Designing a nanobody against ribosomal protein bS20

The target is small ribosomal subunit protein bS20 from Planctomycetota, possibly just one domain of it: MPNTESAKKRVRQSAERNARNLWRKRRLKSDTGDFAKAIIGGDPVVAAAEMRKAARTLDKIAATGTIHKNTAARKKSRMAAKLATLTKAK

The starting binder is a nanobody (VHH): QVQLQESGGGLVQAGGSLRLSCAASGYTSDAEVMGWYRQAPGKEREFVAAIISVGYTMYADSVKGRFTISRDNAKNTVYLQMNSLKPEDTAVYYCAAVPPSRGLSTYWGQGTQVTVSS

Predicted starting complex, target first:
Amino acid sequence: MPNTESAKKRVRQSAERNARNLWRKRRLKSDTGDFAKAIIGGDPVVAAAEMRKAARTLDKIAATGTIHKNTAARKKSRMAAKLATLTKAK
Amino acid sequence: QVQLQESGGGLVQAGGSLRLSCAASGYTSDAEVMGWYRQAPGKEREFVAAIISVGYTMYADSVKGRFTISRDNAKNTVYLQMNSLKPEDTAVYYCAAVPPSRGLSTYWGQGTQVTVSS
Repeated sequence: MPNTESAKKRVRQSAERNARNLWRKRRLKSDTGDFAKAIIGGDPVVAAAEMRKAARTLDKIAATGTIHKNTAARKKSRMAAKLATLTKAK
Repeated sequence: QVQLQESGGGLVQAGGSLRLSCAASGYTSDAEVMGWYRQAPGKEREFVAAIISVGYTMYADSVKGRFTISRDNAKNTVYLQMNSLKPEDTAVYYCAAVPPSRGLSTYWGQGTQVTVSS
């Protein structure tokens, strides 16, 4: 029979996966928020650095299979487009 | 401790060219972003150009087509090639860098004067 130790192992592994997924979501939300704040602040060099930080998080999440690599690429492209708005006079 | 040293400023006639350099030291890998700002007397410091990675550059509209930013990662140095200079380009030019640290702090050079006479 599957014994109590096998059942405990499966519960523990499921909980660990859920915790890692939550940590990844929280990290991405934080990095995306930092980028958005930098865009509002209007400093292109700071915003570019925050974009690189968020892009690294997206690449890590995509590497785990949590999101598709095409999704990560599209999100990075959207950030690059927002960053480009900071080079306009005003 | 990150340190930035600008060079290459000077006096030049309108229509002329200058090449600024900024050497970075005090960290073991490439800065996340390096760039240039400038400040004319009585004006706010304004963005000029940034280089994020090879082939990924940004320019203020006022310098597009005239200025080119580039980077030599082996020397940890960023360059600003300034062509077709105008009197409006007269300013102190500052190098800026965000090193690969958790804080993402911006570090500034001491500045180099560029003066464009008409």

The site spans two mostly helical stretches of the target, D43 to R56 and A80 to A89. It offers nonpolar side chains such as V45, M51 and L83 alongside charged ones such as E50, R52 and R56. The nanobody meets it with all three CDR loops and part of its framework. Residues are numbered sequentially along each chain, not by an antibody scheme.

All structures here are computer models, so every effect on binding is a prediction and not a measurement. Each trial makes its substitutions in the binder and is compared with the working design, the best one so far.

1. What happens with G35->L in the framework-adjacent end of CDR1 and Y56->F in CDR2? Predicted affinity falls sharply, and the starting design stays. Binder G35 had no steady target contact, while Y56 rested against target M51. The variant cannot be placed reliably on the target. A leucine may be hard to fit where there was no side chain, but this pair does not separate the two substitutions.

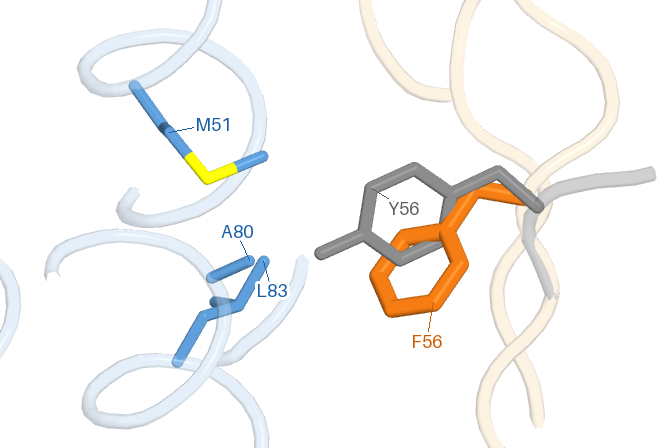
Y56->F laid onto the earlier design's pose near target M51, A80 and L83, with the old side chain gray, the new one orange and target residues blue. The close-ups each come from a single predicted structure, whose polar contacts are dashed; the text follows the consensus of the predictions, so the two can differ.

2. How do V98->P and L104->I, both in CDR3, fare? Predicted binding is about the same, and neither is kept. Proline at 98 touches target A49 as valine did, while isoleucine at 104 gives up leucine's contact with target E50. That meeting of a nonpolar and an acidic side chain may have been worth little.

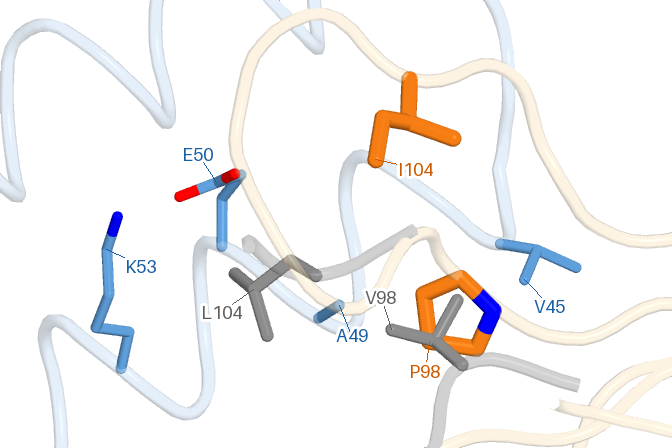
V98->P and L104->I near target V45, A49, E50 and K53.

3. What follows from R102->Q and L104->E in CDR3? The pair is predicted to diminish binding and is dropped. Binder R102 lay near target R27, a like charge, and L104 lay against target E50. Glutamine removes one possible repulsion, but glutamate could create another beside E50. This is only an inference, since the variant's position on the target is uncertain.

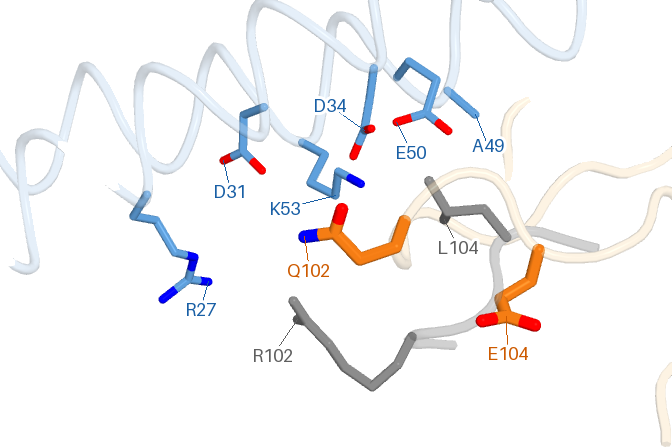
R102->Q and L104->E laid onto the earlier design's pose near target R27, E50 and K53.

4. What do P99->Y and S105->K do in CDR3? Predicted affinity rises, and both enter the working design. Neither position holds a steady target contact before or after, although binder L104 now reaches target A49. Replacing a proline may let the loop settle differently, but the contacts do not really explain the gain.

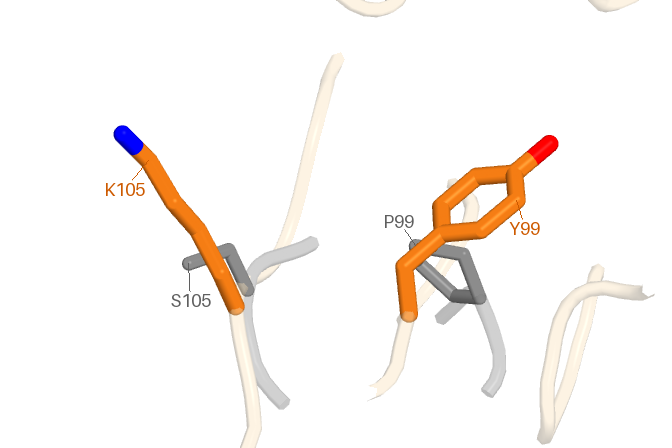
P99->Y and S105->K, with no target residue close enough to draw.

5. What about V33->F in CDR1 with V54->Y in CDR2? Predicted binding is much weaker, so both are discarded. Binder V33 sat against target V45, A48 and A49, while V54 only grazed target R52. With the two aromatic rings, the model finds no dependable binding position. Small target residues let the binder approach closely here, so a ring at 33 may lack room, though the tyrosine could also be responsible.

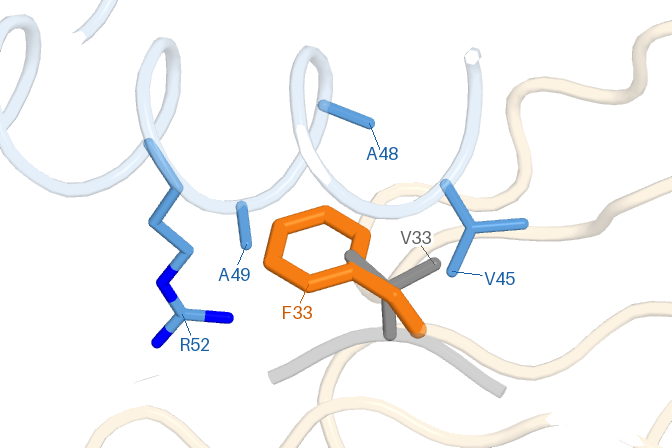
V33->F near target V45, A48, A49 and R52.

6. Where do V33->A in CDR1 and P100->T in CDR3 lead? This variant is superior by the score and becomes the working design. Alanine at 33 keeps target A48 and A49 but lets go of V45, which binder V98 picks up. Threonine at 100 touches target A49, where proline had no steady contact, and binder E32 reaches A49 too. Binder S53 loses a hydrogen bond to target R52, and D61 loses its contacts with target T87 and K88. A closer fit around A49 plausibly outweighs these losses, though neither substitution can take sole credit.

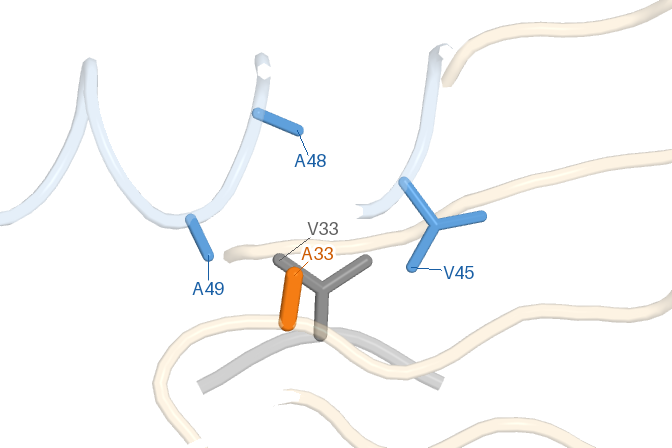
V33->A near target V45, A48 and A49.

7. How does CDR2 respond to A50->R and I52->V? Predicted affinity drops steeply, and the working design is unchanged. Binder A50 just brushed target V45, and I52 lay against target A48 and R52. No reliable arrangement of the complex emerges. A long, charged arginine seems a poor match for the nonpolar surface at V45, but the shorter side chain at 52 may contribute.

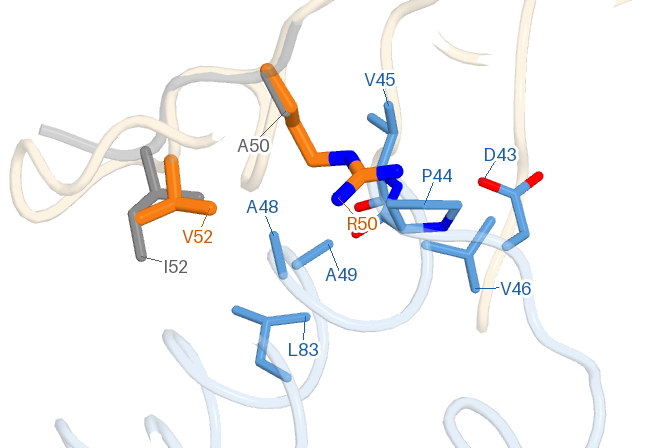
A50->R and I52->V laid onto the earlier design's pose near target P44, V45, A48 and A49.

8. What comes of I52->L and Y59->F in CDR2? The variant is inferior by the score and is set aside. Leucine at 52 keeps target A48 but loses R52, and position 59 only skims target T87 with either ring. Binder V54 gains contact with target R52, and D61 regains T87 and K88, yet these do not compensate. Leucine's different branching may suit this spot less well.

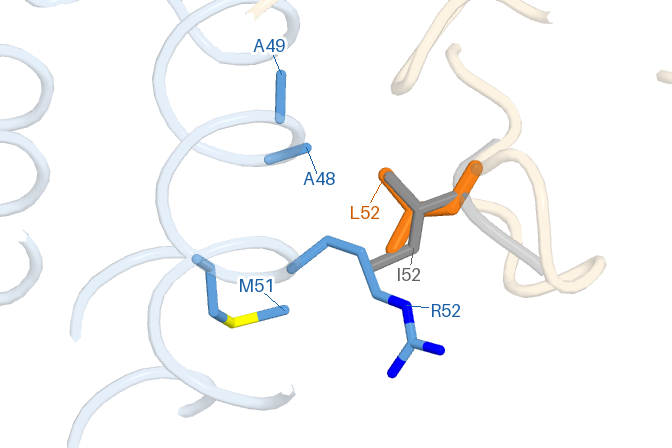
I52->L near target A48, A49, M51 and R52.

9. What is the effect of E32->D in CDR1 and S53->D in CDR2? Together they are predicted to boost binding, and both are carried forward. Aspartate at 32 preserves glutamate's contact with target A49 and its salt bridge to target R56. Serine at 53 had no steady partner, whereas aspartate lies against target R52 and forms a salt bridge with it. Adding an acid beside this positive patch is the likeliest source of the gain.

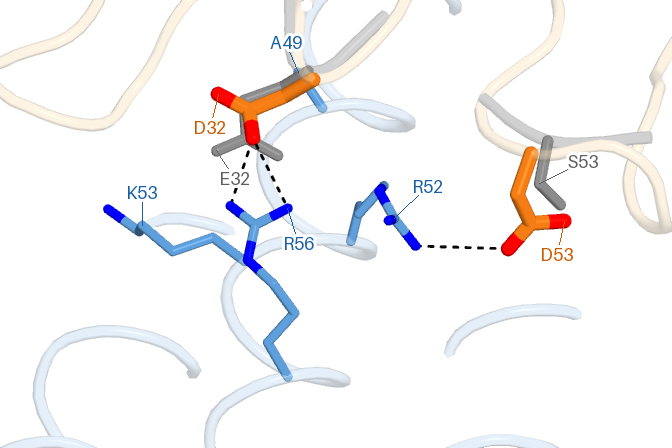
E32->D and S53->D near target A49, R52, K53 and R56.

10. How do V98->A and L104->M in CDR3 compare with the working design? Predicted binding is weaker, and neither is adopted. Binder V98 covered target V45, V46 and A49, while alanine only grazes V45 and A49. Methionine at 104 keeps leucine's contact with target V46 and adds E50, and binder F47 loses target V45. The loss could stem from the methionine, or from both substitutions together disturbing the fit around the two valines.

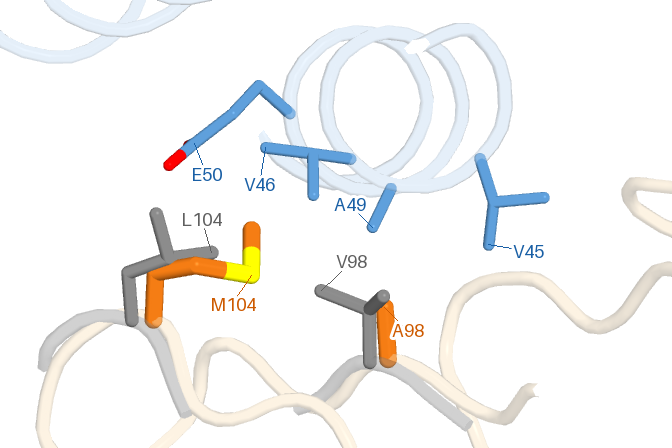
V98->A and L104->M near target V45, V46, A49 and E50.

11. What happens when CDR2 takes I52->T and M58->L? Predicted binding is stronger, and the working design takes both. Position 52 trades contact with target A48 for R52. Leucine at 58 holds target L83 and T87 but not P44, which methionine also reached. Binder D53 adds a salt bridge to target R56, and V54 settles against target R52. The smaller, polar threonine may help the loop engage the arginines while leucine maintains the nonpolar contact, but their shares are unknown.

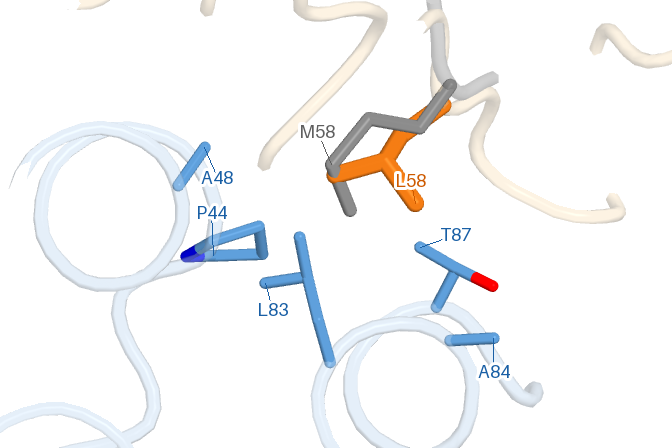
M58->L near target P44, A48, L83, A84 and T87.

12. What results from T52->A and Y56->G in CDR2? Predicted affinity falls a long way, and the pair is rejected. Alanine at 52 still touches target R52. Binder Y56 lay across target M51, A80 and L83 and made a hydrogen bond to the backbone of A80, and glycine retains none of this. Binder T100 also loses target K53, while Y37 gains a hydrogen bond to the backbone of target V45. Removing the ring from its nonpolar bed is the probable main cost.

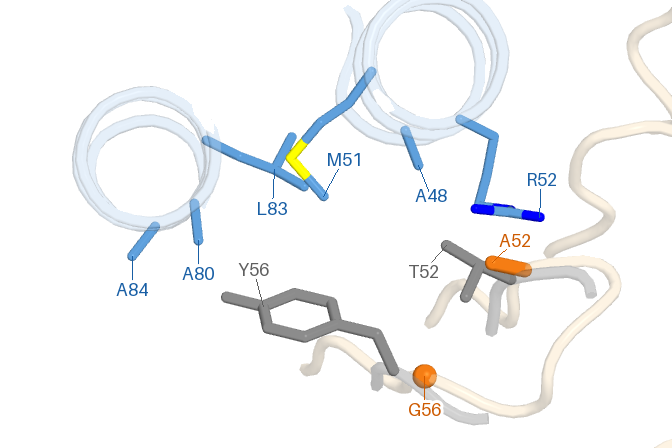
T52->A and Y56->G near target M51, R52, A80 and L83.

13. How do D53->E and Y59->I in CDR2 turn out? Predicted affinity holds about level, so the working design stands. Glutamate at 53 keeps the salt bridges to target R52 and R56, which suggests that charge matters more than length here. Position 59 still makes only glancing contact with target T87, a residue that gains a hydrogen bond from binder D61 and loses contact with binder F47.

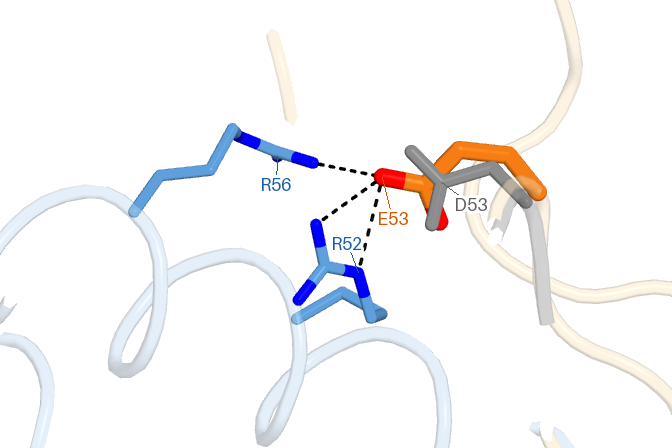
D53->E near target R52 and R56.

14. What about D30->I in CDR1 together with V98->A in CDR3? The score shows little difference, and neither is retained. Position 30 has no steady target contact either way. Alanine at 98 loosens contact with target V45, V46 and A49. Binder F47 and A50 lose target V45, but A33 and Y37 gain contacts there, and T100 reaches target E50. Alanine at 98 can evidently be accommodated, which turns suspicion in trial 10 toward L104->M or the combination.

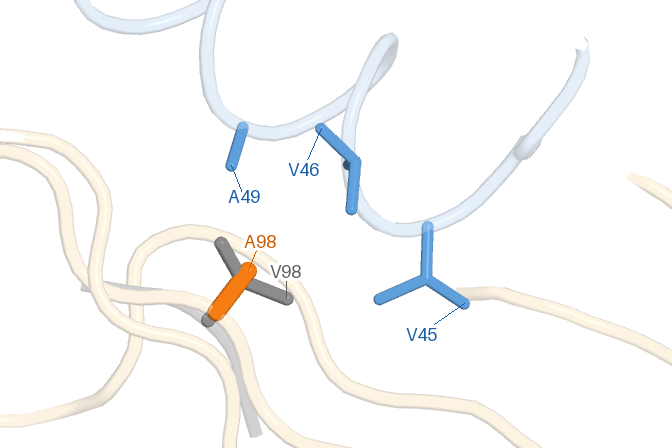
V98->A near target V45, V46 and A49.

15. What do Y56->F in CDR2 and V98->I in CDR3 bring? Predicted binding is essentially unchanged, and both are left out. Phenylalanine at 56 keeps target M51, A80 and L83 without the hydrogen bond to A80, and isoleucine at 98 covers the same target residues as valine. The ring appears to matter more than its hydroxyl. That makes G35->L the likelier cause in trial 1, although the surrounding design has since changed.

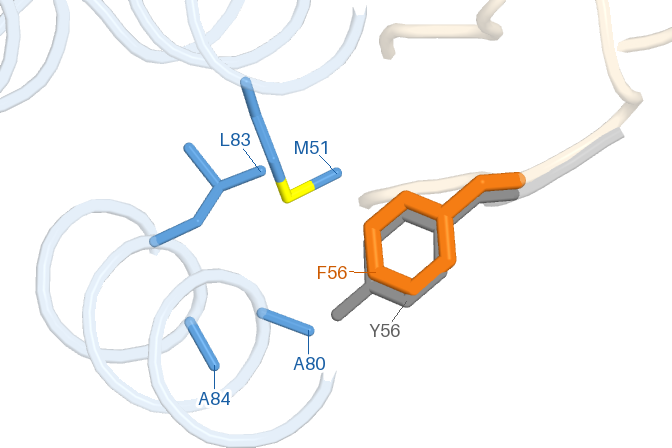
Y56->F near target M51, A80, L83 and A84.

16. Where do D32->E in CDR1 and L58->S in CDR2 leave the design? They are predicted to diminish binding greatly and are not kept. Glutamate at 32 retains target A49 and the salt bridge to R56, and adds contact with R52. Serine at 58 loses target L83 and scarcely reaches T87. Binder T100 loses target K53, while binder A33 and D61 gain target V45 and A89, respectively. Since glutamate served at 32 in earlier designs, the missing nonpolar bulk at 58 is the more plausible cause.

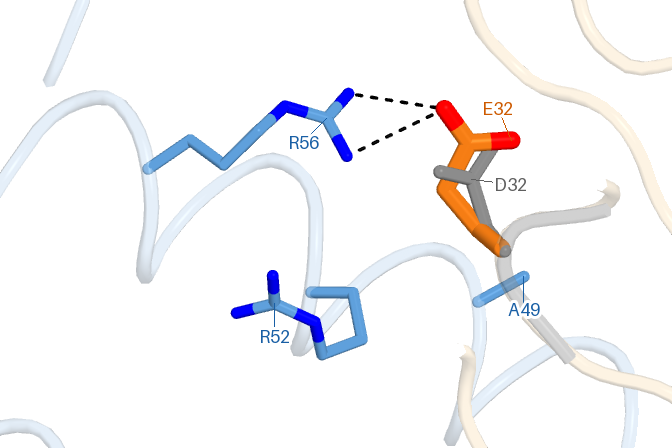
D32->E near target A49, R52 and R56.

17. How does Y56->F fare alongside Y59->D in CDR2? Predicted affinity barely moves, and the working design remains. The ring at 56 again holds target M51, A80 and L83 without the hydrogen bond. Aspartate at 59 just brushes target T87, as tyrosine did, so this position seems to tolerate quite different side chains.

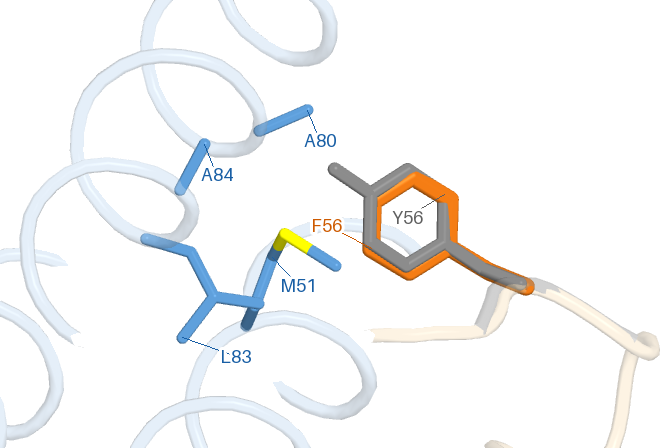
Y56->F near target M51, A80, L83 and A84.

The best design overall comes from trial 11. It carries E32->D, V33->A, I52->T, S53->D, M58->L, P99->Y, P100->T and S105->K. Its predicted binding is far stronger than that of the starting design, and its interface is modeled with confidence.

The final binder sequence is: QVQLQESGGGLVQAGGSLRLSCAASGYTSDADAMGWYRQAPGKEREFVAAITDVGYTLYADSVKGRFTISRDNAKNTVYLQMNSLKPEDTAVYYCAAVYTSRGLKTYWGQGTQVTVSS

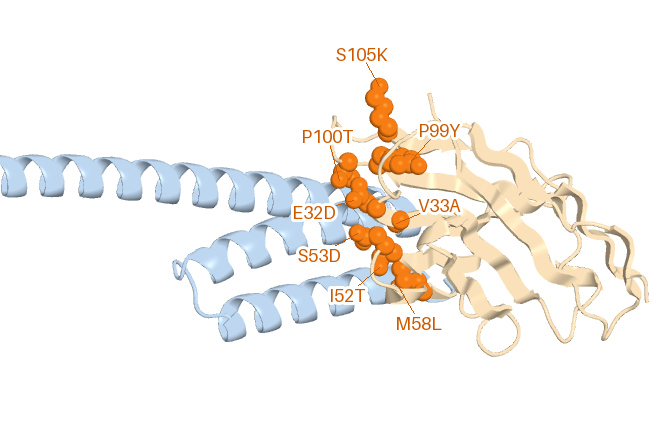
The final complex, with the target pale blue, the binder pale orange and the side chains that differ from the start shown as orange spheres.

What does this target want from a binder? Every trial changed two residues, so each preference is an inference. The predictions favor an aromatic ring at binder 56 over target M51, A80 and L83, with the hydroxyl optional, and a sizable nonpolar side chain such as leucine at 58 against target L83 and T87. They favor acids at binder 32 and 53 facing target R52 and R56, with either aspartate or glutamate serving at 53, and threonine beside them at 52.

Around target A48 and A49, the predictions favor a close fit, with alanine at binder 33 and threonine at 100. Nonpolar residues at binder 98 and 104 cover target V45, V46 and A49, with some freedom of size at 98. Framework Y37 and F47, never varied, complete the interface at target D43, P44, V45 and T87.

The predictions argue against stripping the side chains at binder 56 or 58. Less certainly, they argue against added bulk at 33, 35, 50 or 54, leucine at 52, and glutamate or methionine at 104.